User: The target is a GRAM domain-containing protein from Elasmobranchii, possibly a single domain of it: MAINRPGEPGNQSFLMFCDYVKLSFVDRNVTLEAFKGSRKGTVYLMPHQVVFLSKDLKKALRSFTMPFSLIKDCKIKRPKLRPGYIKGQIEAEPNGGWIGSTTFKLTFHNGGANEFGQLMLRIQAEEMKKHDLVTPDQVQNRDSGSQHGH

The starting design is a 92-residue minibinder: DREWERISRRFLLQLAERALEEAREYRVPRRFRRRLARIIARVRRSPRGLLEIARELARLFGRIARENPGAAEPFRNLLESAEVLLRLFRSA

The two are predicted to dock like this:
Amino acid sequence: MAINRPGEPGNQSFLMFCDYVKLSFVDRNVTLEAFKGSRKGTVYLMPHQVVFLSKDLKKALRSFTMPFSLIKDCKIKRPKLRPGYIKGQIEAEPNGGWIGSTTFKLTFHNGGANEFGQLMLRIQAEEMKKHDLVTPDQVQNRDSGSQHGH
Amino acid sequence: DREWERISRRFLLQLAERALEEAREYRVPRRFRRRLARIIARVRRSPRGLLEIARELARLFGRIARENPGAAEPFRNLLESAEVLLRLFRSA
């Protein structure tokens, strides 16, 4: 009798995770009830994707899988007096349970937005080099246009 | 690049610590566990040589996976993560 191992991100190839992350969708045109409001959970950075696991047992969707190939315009935001966040667009996967695209927001209530986001953007850039889809480092401050270049 | 070096060092440390936990869980031979512990100590002592340390981890994970069939899956997963970091260090 084989004991079924849970197919959790913690049992797979991952580079980093952050707890106390809130996932929300800022696009009002999203028709899915499951995208309404926000949920708290853990975000995992994996070689080919980002996975968010919700700890909110009252909401229908518990996992959100975001392949780097479907993420566009991803940016790290570091407001002065509020939690850092990562914002981008995500397209639906074929047979992903929804259609279209939406804007996602990952808010890091216990820090790690910069560390997670910088690693995420660099991995995405490496994965997309063969497809001419290079995303430069896009850490932005609202009060200043100063950016750290490579 | 001081911020990237700090972030990279933190990831190497977490990767090596996770590898030591997997090696204990899957009863990987003590010679490999001792080598992982020495790498962890090196990363904690010095911010230098991150590319070399990542290469050493990748070779070690590959060797553990080949020599220990019962631990092959977790160490292939760790190897994939180390290879991602190696690509980032070479392009930085």

How does it sit?

Model: It binds through helices 1 and 4. On helix 1, Trp4, Ile7 and Phe11 pack against the target helix bearing Glu115, Gln118, Leu119 and Arg122, while Arg6 and Arg10 form salt bridges with target Glu115. Binder Arg18, Asn77, Glu80 and Ser81 hydrogen-bond to the target loop at Ser13 and Phe14. Further along helix 4, Val84 and Leu85 rest on target Leu15. All structures and binding effects here are computed from models, not measured.

User: Does p.Arg10Tyr+p.Glu80Phe exceed, match or fall short of the starting template's binding?

Model: It is predicted to fall short. Tyr10 trades the salt bridge for packing on target Met16 and Glu115. Phe80 still touches target Pro47 but cannot form glutamate's hydrogen bonds to Ser13 and His48, and binder Asn77 loosens on Ser13. Either edit could be responsible.

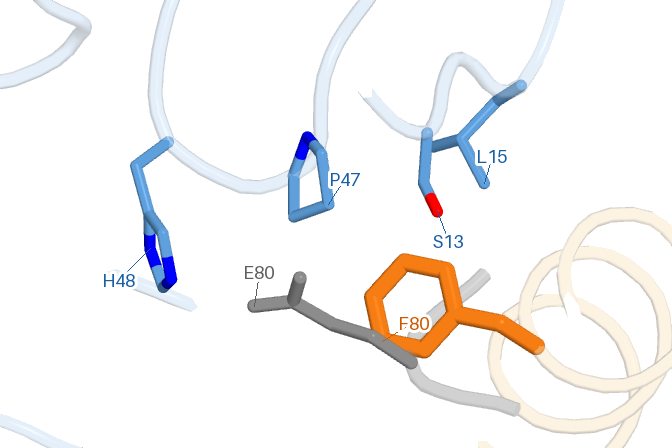
The p.Glu80Phe edit near target Ser13, Pro47 and His48, with the old side chain gray, the new one orange and target residues blue. Throughout, dashed lines are the polar contacts of just the one model drawn; a bond that most other predictions lack is treated as absent in the text.

User: Does p.Arg18Phe strengthen or weaken the complex?

Model: It weakens the modelled complex. Arginine both packs on target Phe14 and hydrogen-bonds to its backbone. Phenylalanine keeps only the packing, suggesting that the hydrogen bond matters.

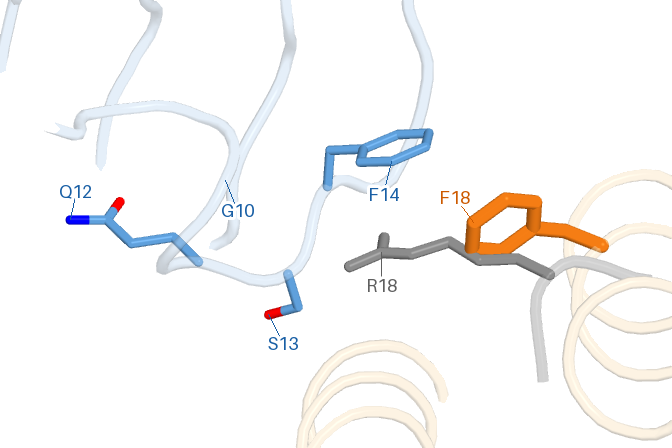
The p.Arg18Phe edit near target Ser13 and Phe14.

User: Any binding penalty from p.Glu3Leu?

Model: None is predicted, and no bonus either. On helix 1, Glu3's hydrogen bonds to target Asn114 and Gln118 give way to packing on Gln118, apparently a fair exchange. The template keeps glutamate.

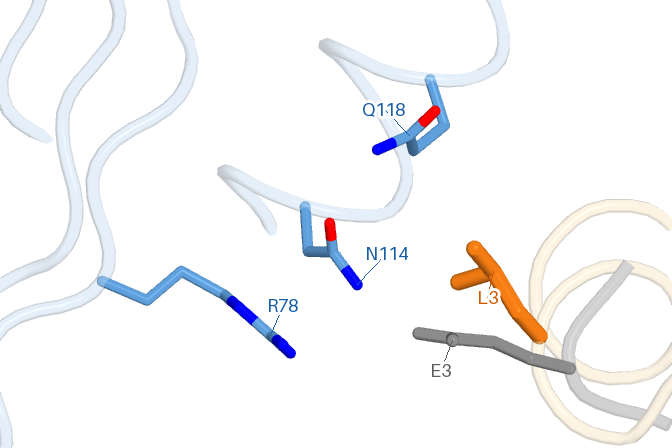
The p.Glu3Leu edit near target Arg78, Asn114 and Gln118.

User: Is p.Arg10Met bad news for binding?

Model: No, good news: predicted binding rises. Methionine packs against target Glu115 in place of the salt bridge, and binder Asn77 gains a hydrogen bond to the target's Asn11 backbone. The bridge may be dispensable because Arg6 already pairs with that glutamate. This mutant becomes the template.

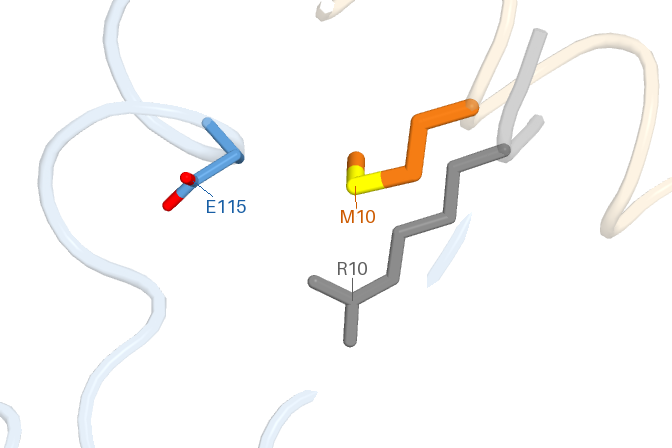
The p.Arg10Met edit beside target Glu115.

User: Should p.Val84Ile go into an affinity-maturation round?

Model: No; it is predicted to undermine binding severely. Valine nestles among target Leu15, Pro47 and Ile123. Isoleucine loses Ile123, and contacts slip elsewhere, including binder Glu3's salt bridge with target Arg78. The hollow may be too tight for an extra carbon.

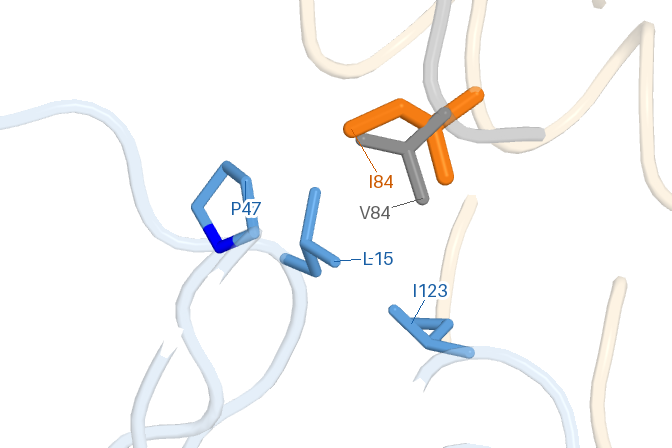
The p.Val84Ile edit among target Leu15, Pro47 and Ile123.

User: Tag p.Phe11Tyr+p.Glu80Arg as better, worse or a tie.

Model: Far worse, by prediction. Tyr11 still packs on target Met16 and Leu119 and adds a hydrogen bond to the target's Leu15 backbone. Arg80, however, abandons target Ser13 and Pro47. That loss is a plausible cause, but a hydroxyl in a greasy patch could also be costly.

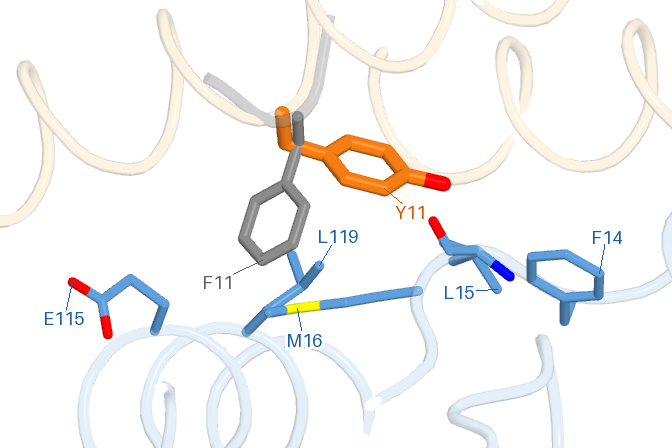
The p.Phe11Tyr edit near target Leu15, Met16 and Leu119.

User: Does p.Glu3Lys+p.Ser81Thr retain, exceed or fall short of the template's binding?

Model: It falls short in the prediction. Lys3 puts a positive charge beside target Arg78, where glutamate forms a salt bridge, and binder Arg6 loses target Glu115. Thr81 preserves the hydrogen bond to the target's Phe14 backbone and adds packing on target Leu15. Repulsion seems the likelier problem, though the edits are not separated.

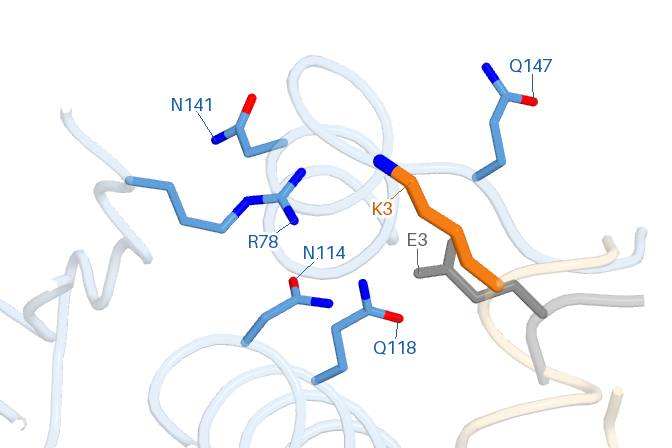
The p.Glu3Lys edit near target Arg78, Asn114 and Gln118.

User: Is the complex stronger or weaker with p.Arg18Phe+p.Glu80Asp?

Model: Weaker, as computed. Phe18 again lacks the hydrogen bond to target Phe14. Asp80 keeps the charge but no longer holds target Ser13 or Pro47, perhaps because it is too short. Since p.Arg18Phe is unfavorable alone, aspartate's share is uncertain.

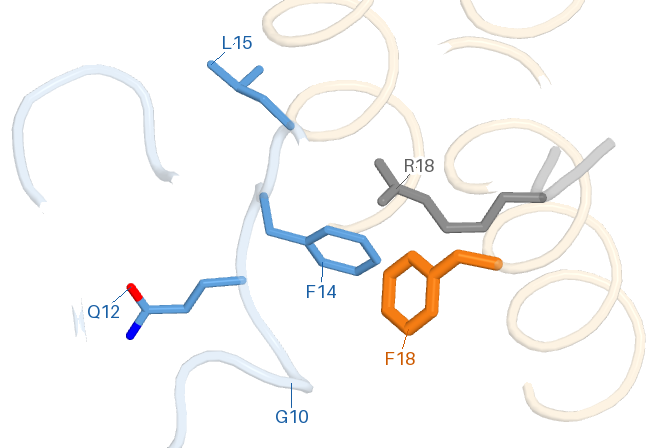
The p.Arg18Phe edit near target Gln12, Phe14 and Leu15.

User: Does p.Leu51Glu carry a binding penalty?

Model: Neither a penalty nor a bonus is expected. Position 51 lies on helix 3, and neither side chain has a lasting contact with the target. The template keeps leucine.

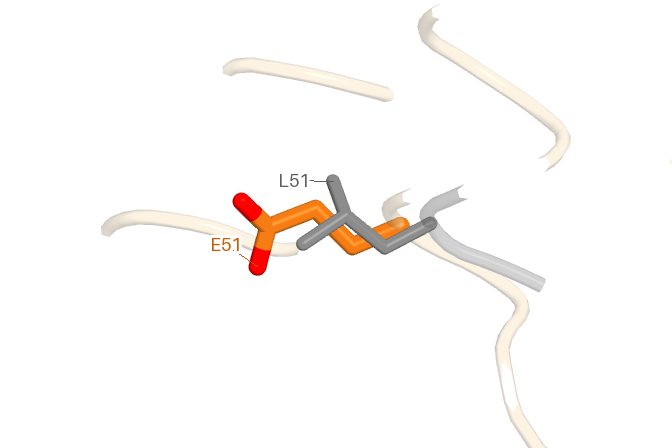
The p.Leu51Glu edit, with no target residue close enough to draw.

User: Real talk, does binding suffer with p.Leu15Phe?

Model: No, predicted binding improves. This is the binder's own position 15, on helix 1, and neither residue steadily touches the target. The contacts don't explain the gain; an effect on the binder's internal packing is only a guess. Phe15 joins the template.

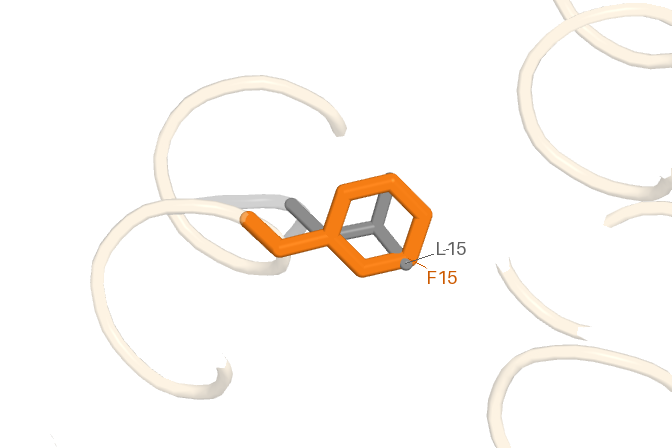
The binder's p.Leu15Phe edit, with no target residue close enough to draw.

User: Is p.Arg18Met one to take into affinity maturation?

Model: No; predicted binding drops sharply. Like phenylalanine, methionine packs on target Phe14 without bonding to its backbone. Binder Asn77 also loses contacts along target Asn11 to Ser13, so arginine may help hold the whole loop in position.

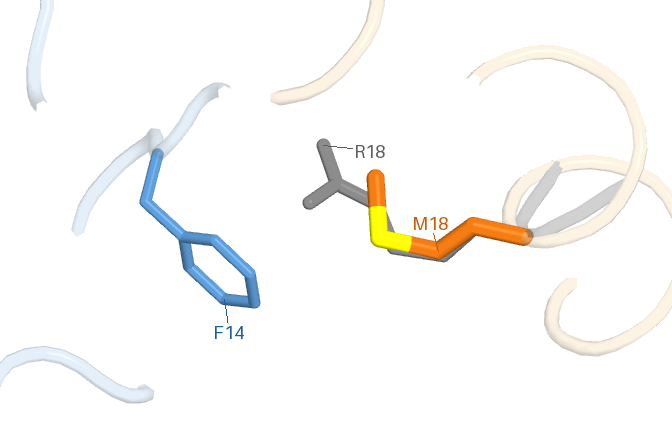
The p.Arg18Met edit beside target Phe14, with the old binder laid onto the new pose.

User: Better, worse or a tie for p.Met10Arg+p.Gly70Ala?

Model: A predicted tie. Arg10 restores the salt bridge to target Glu115, whereas Met10 has no stable contact in this template's model. Position 70, on helix 4, engages the target with neither residue. Methionine's earlier advantage may depend on context, or alanine may offset its loss. The template stands.

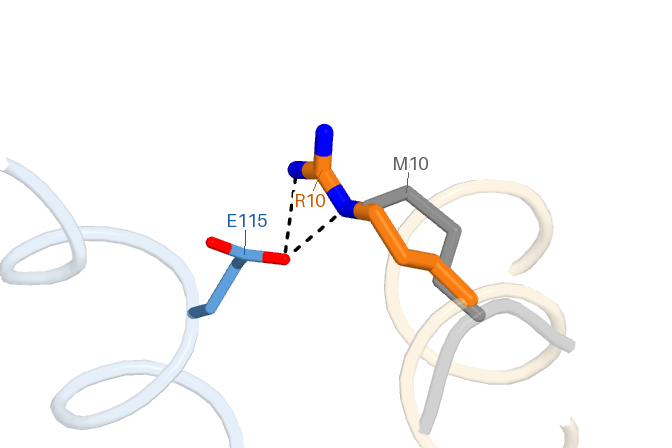
The p.Met10Arg edit beside target Glu115.

User: Where does p.Glu73Leu+p.Leu85Phe stand against the template?

Model: It falls far short in predicted binding. Position 73, on helix 4, makes no persistent contact either way. Leu85 packs on target Leu15, but Phe85 only grazes that residue and Leu119, while binder Phe11 loses target Met16 and Leu119. The ring may disrupt this hydrophobic cluster, although Leu73 could contribute.

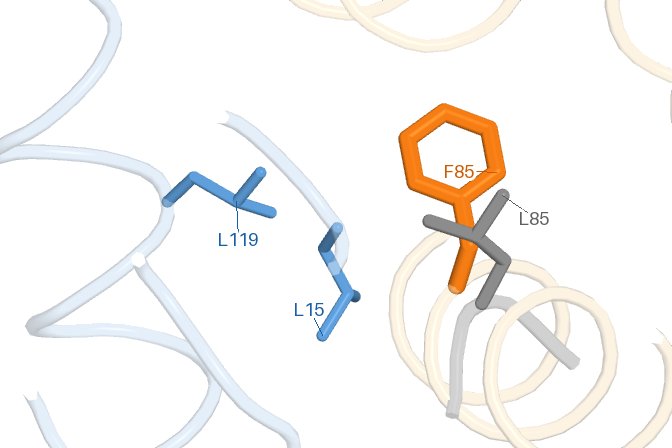
The p.Leu85Phe edit near target Leu15 and Leu119.

User: Does p.Ile7Asn tighten or loosen the complex?

Model: It is predicted to loosen it. Isoleucine packs on target Glu115 and Gln118, while asparagine offers just a hydrogen bond to Gln118. Binder Phe11 also loses target Leu15, and Asn77 a hydrogen bond to target Ser13. In this setting, the new bond apparently fails to cover those losses.

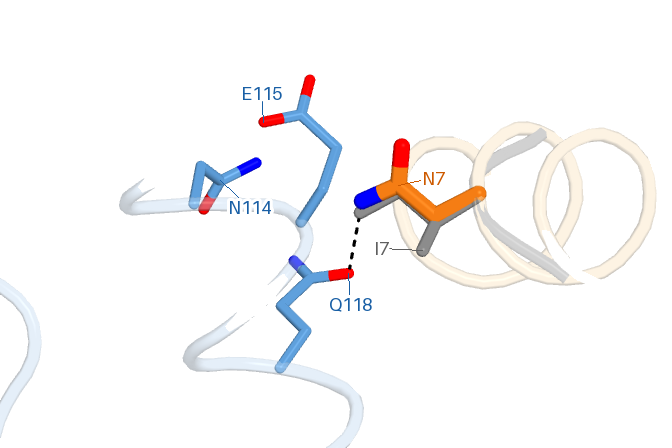
The p.Ile7Asn edit near target Asn114, Glu115 and Gln118.

User: Any cost to binding from p.Glu73Arg+p.Ala92Gln?

Model: None; the prediction is a bonus. Arg73, like the glutamate it replaces, has no firm target contact. At the binder's tip, Gln92 brushes target Arg122, where alanine has no steady partner. Binder Trp4 gains target Gln118, while Leu88 loses target Ile123. These small shifts don't clearly explain the gain or credit either edit. Both enter the template.

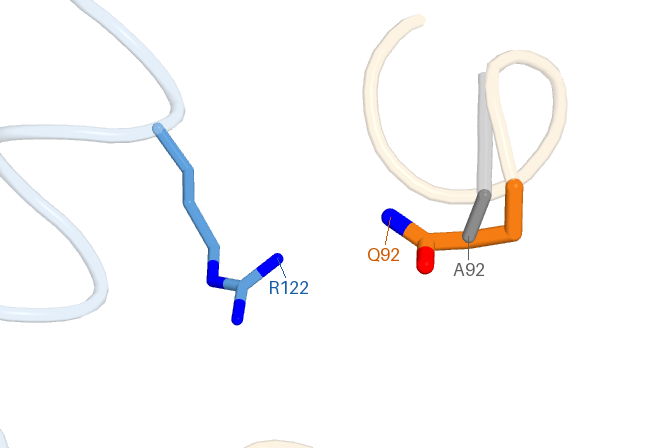
The p.Ala92Gln edit beside target Arg122.

User: On this template, is p.Val84Ile bad news?

Model: Yes, predicted binding suffers, though less than before. Isoleucine now keeps all three target partners, Leu15, Pro47 and Ile123, but binder Asn77 loses a hydrogen bond to target Ser13. Losing Ile123 therefore cannot explain both results. The extra bulk may instead nudge helix 4, since Asn77 gives up a contact each time.

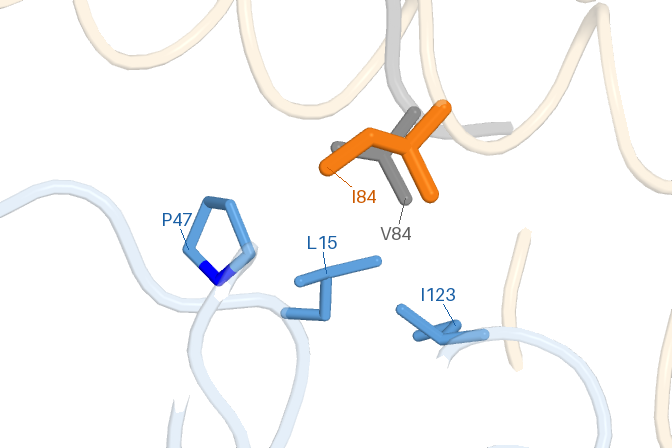
The p.Val84Ile edit among target Leu15, Pro47 and Ile123.

User: Should p.Ile7Asn go into affinity maturation on this template?

Model: It is optional; predicted binding is about unchanged. Asparagine again swaps packing for a hydrogen bond to target Gln118, and binder Arg6 and Met10 let go of target Glu115. The contacts don't reveal why it is tolerated here. The template keeps isoleucine.

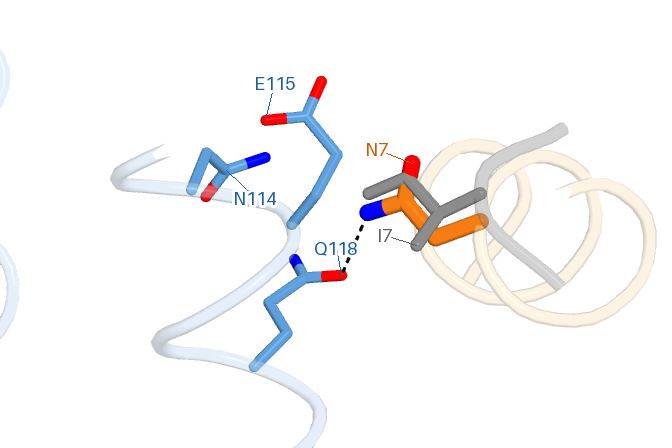
The p.Ile7Asn edit near target Glu115 and Gln118.

User: Which design comes out best overall?

Model: The template carrying p.Arg10Met+p.Leu15Phe+p.Glu73Arg+p.Ala92Gln. Its predicted binding is far better than the starting design's, and its interface is modelled with confidence.

Its sequence is: DREWERISRMFLLQFAERALEEAREYRVPRRFRRRLARIIARVRRSPRGLLEIARELARLFGRIARENPGAARPFRNLLESAEVLLRLFRSQ

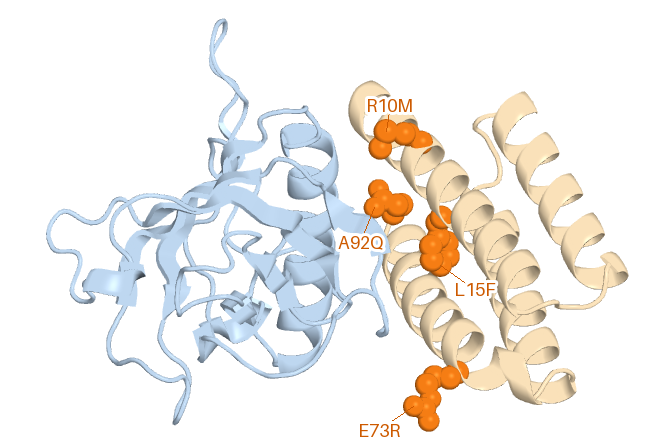
The whole final complex, with the target pale blue, the binder pale orange and side chains that differ from the start as orange spheres.

User: What does this target want from a binder?

Model: The predictions favor a closely fitted hydrophobic center: binder Phe11, Val84 and Leu85 against the patch formed by target Leu15, Met16, Pro47, Leu119 and Ile123, flanked by binder Trp4, Ile7 and Leu88. Valine suits position 84 better than isoleucine. Larger residues at 11 and 85 also look risky, though they appear only in paired edits.

At the target's Asn11 to Phe14 loop, the models favor hydrogen-bonding partners. Binder Arg18 has the clearest support, alongside Asn77, Ser81 and Glu80. Every mutant replacing Glu80 fares worse, although each carries a second edit.

The target helix around Glu115 seems more forgiving. Binder position 3 accepts glutamate or leucine, position 7 tolerates asparagine in one setting, and with Arg6 present, position 10 can be methionine. The predictions also favor Phe15 and the Arg73 and Gln92 pair, for reasons the contacts leave open. They argue against a purely hydrophobic residue at 18, extra bulk at 84 and, more tentatively, a positive charge facing target Arg78.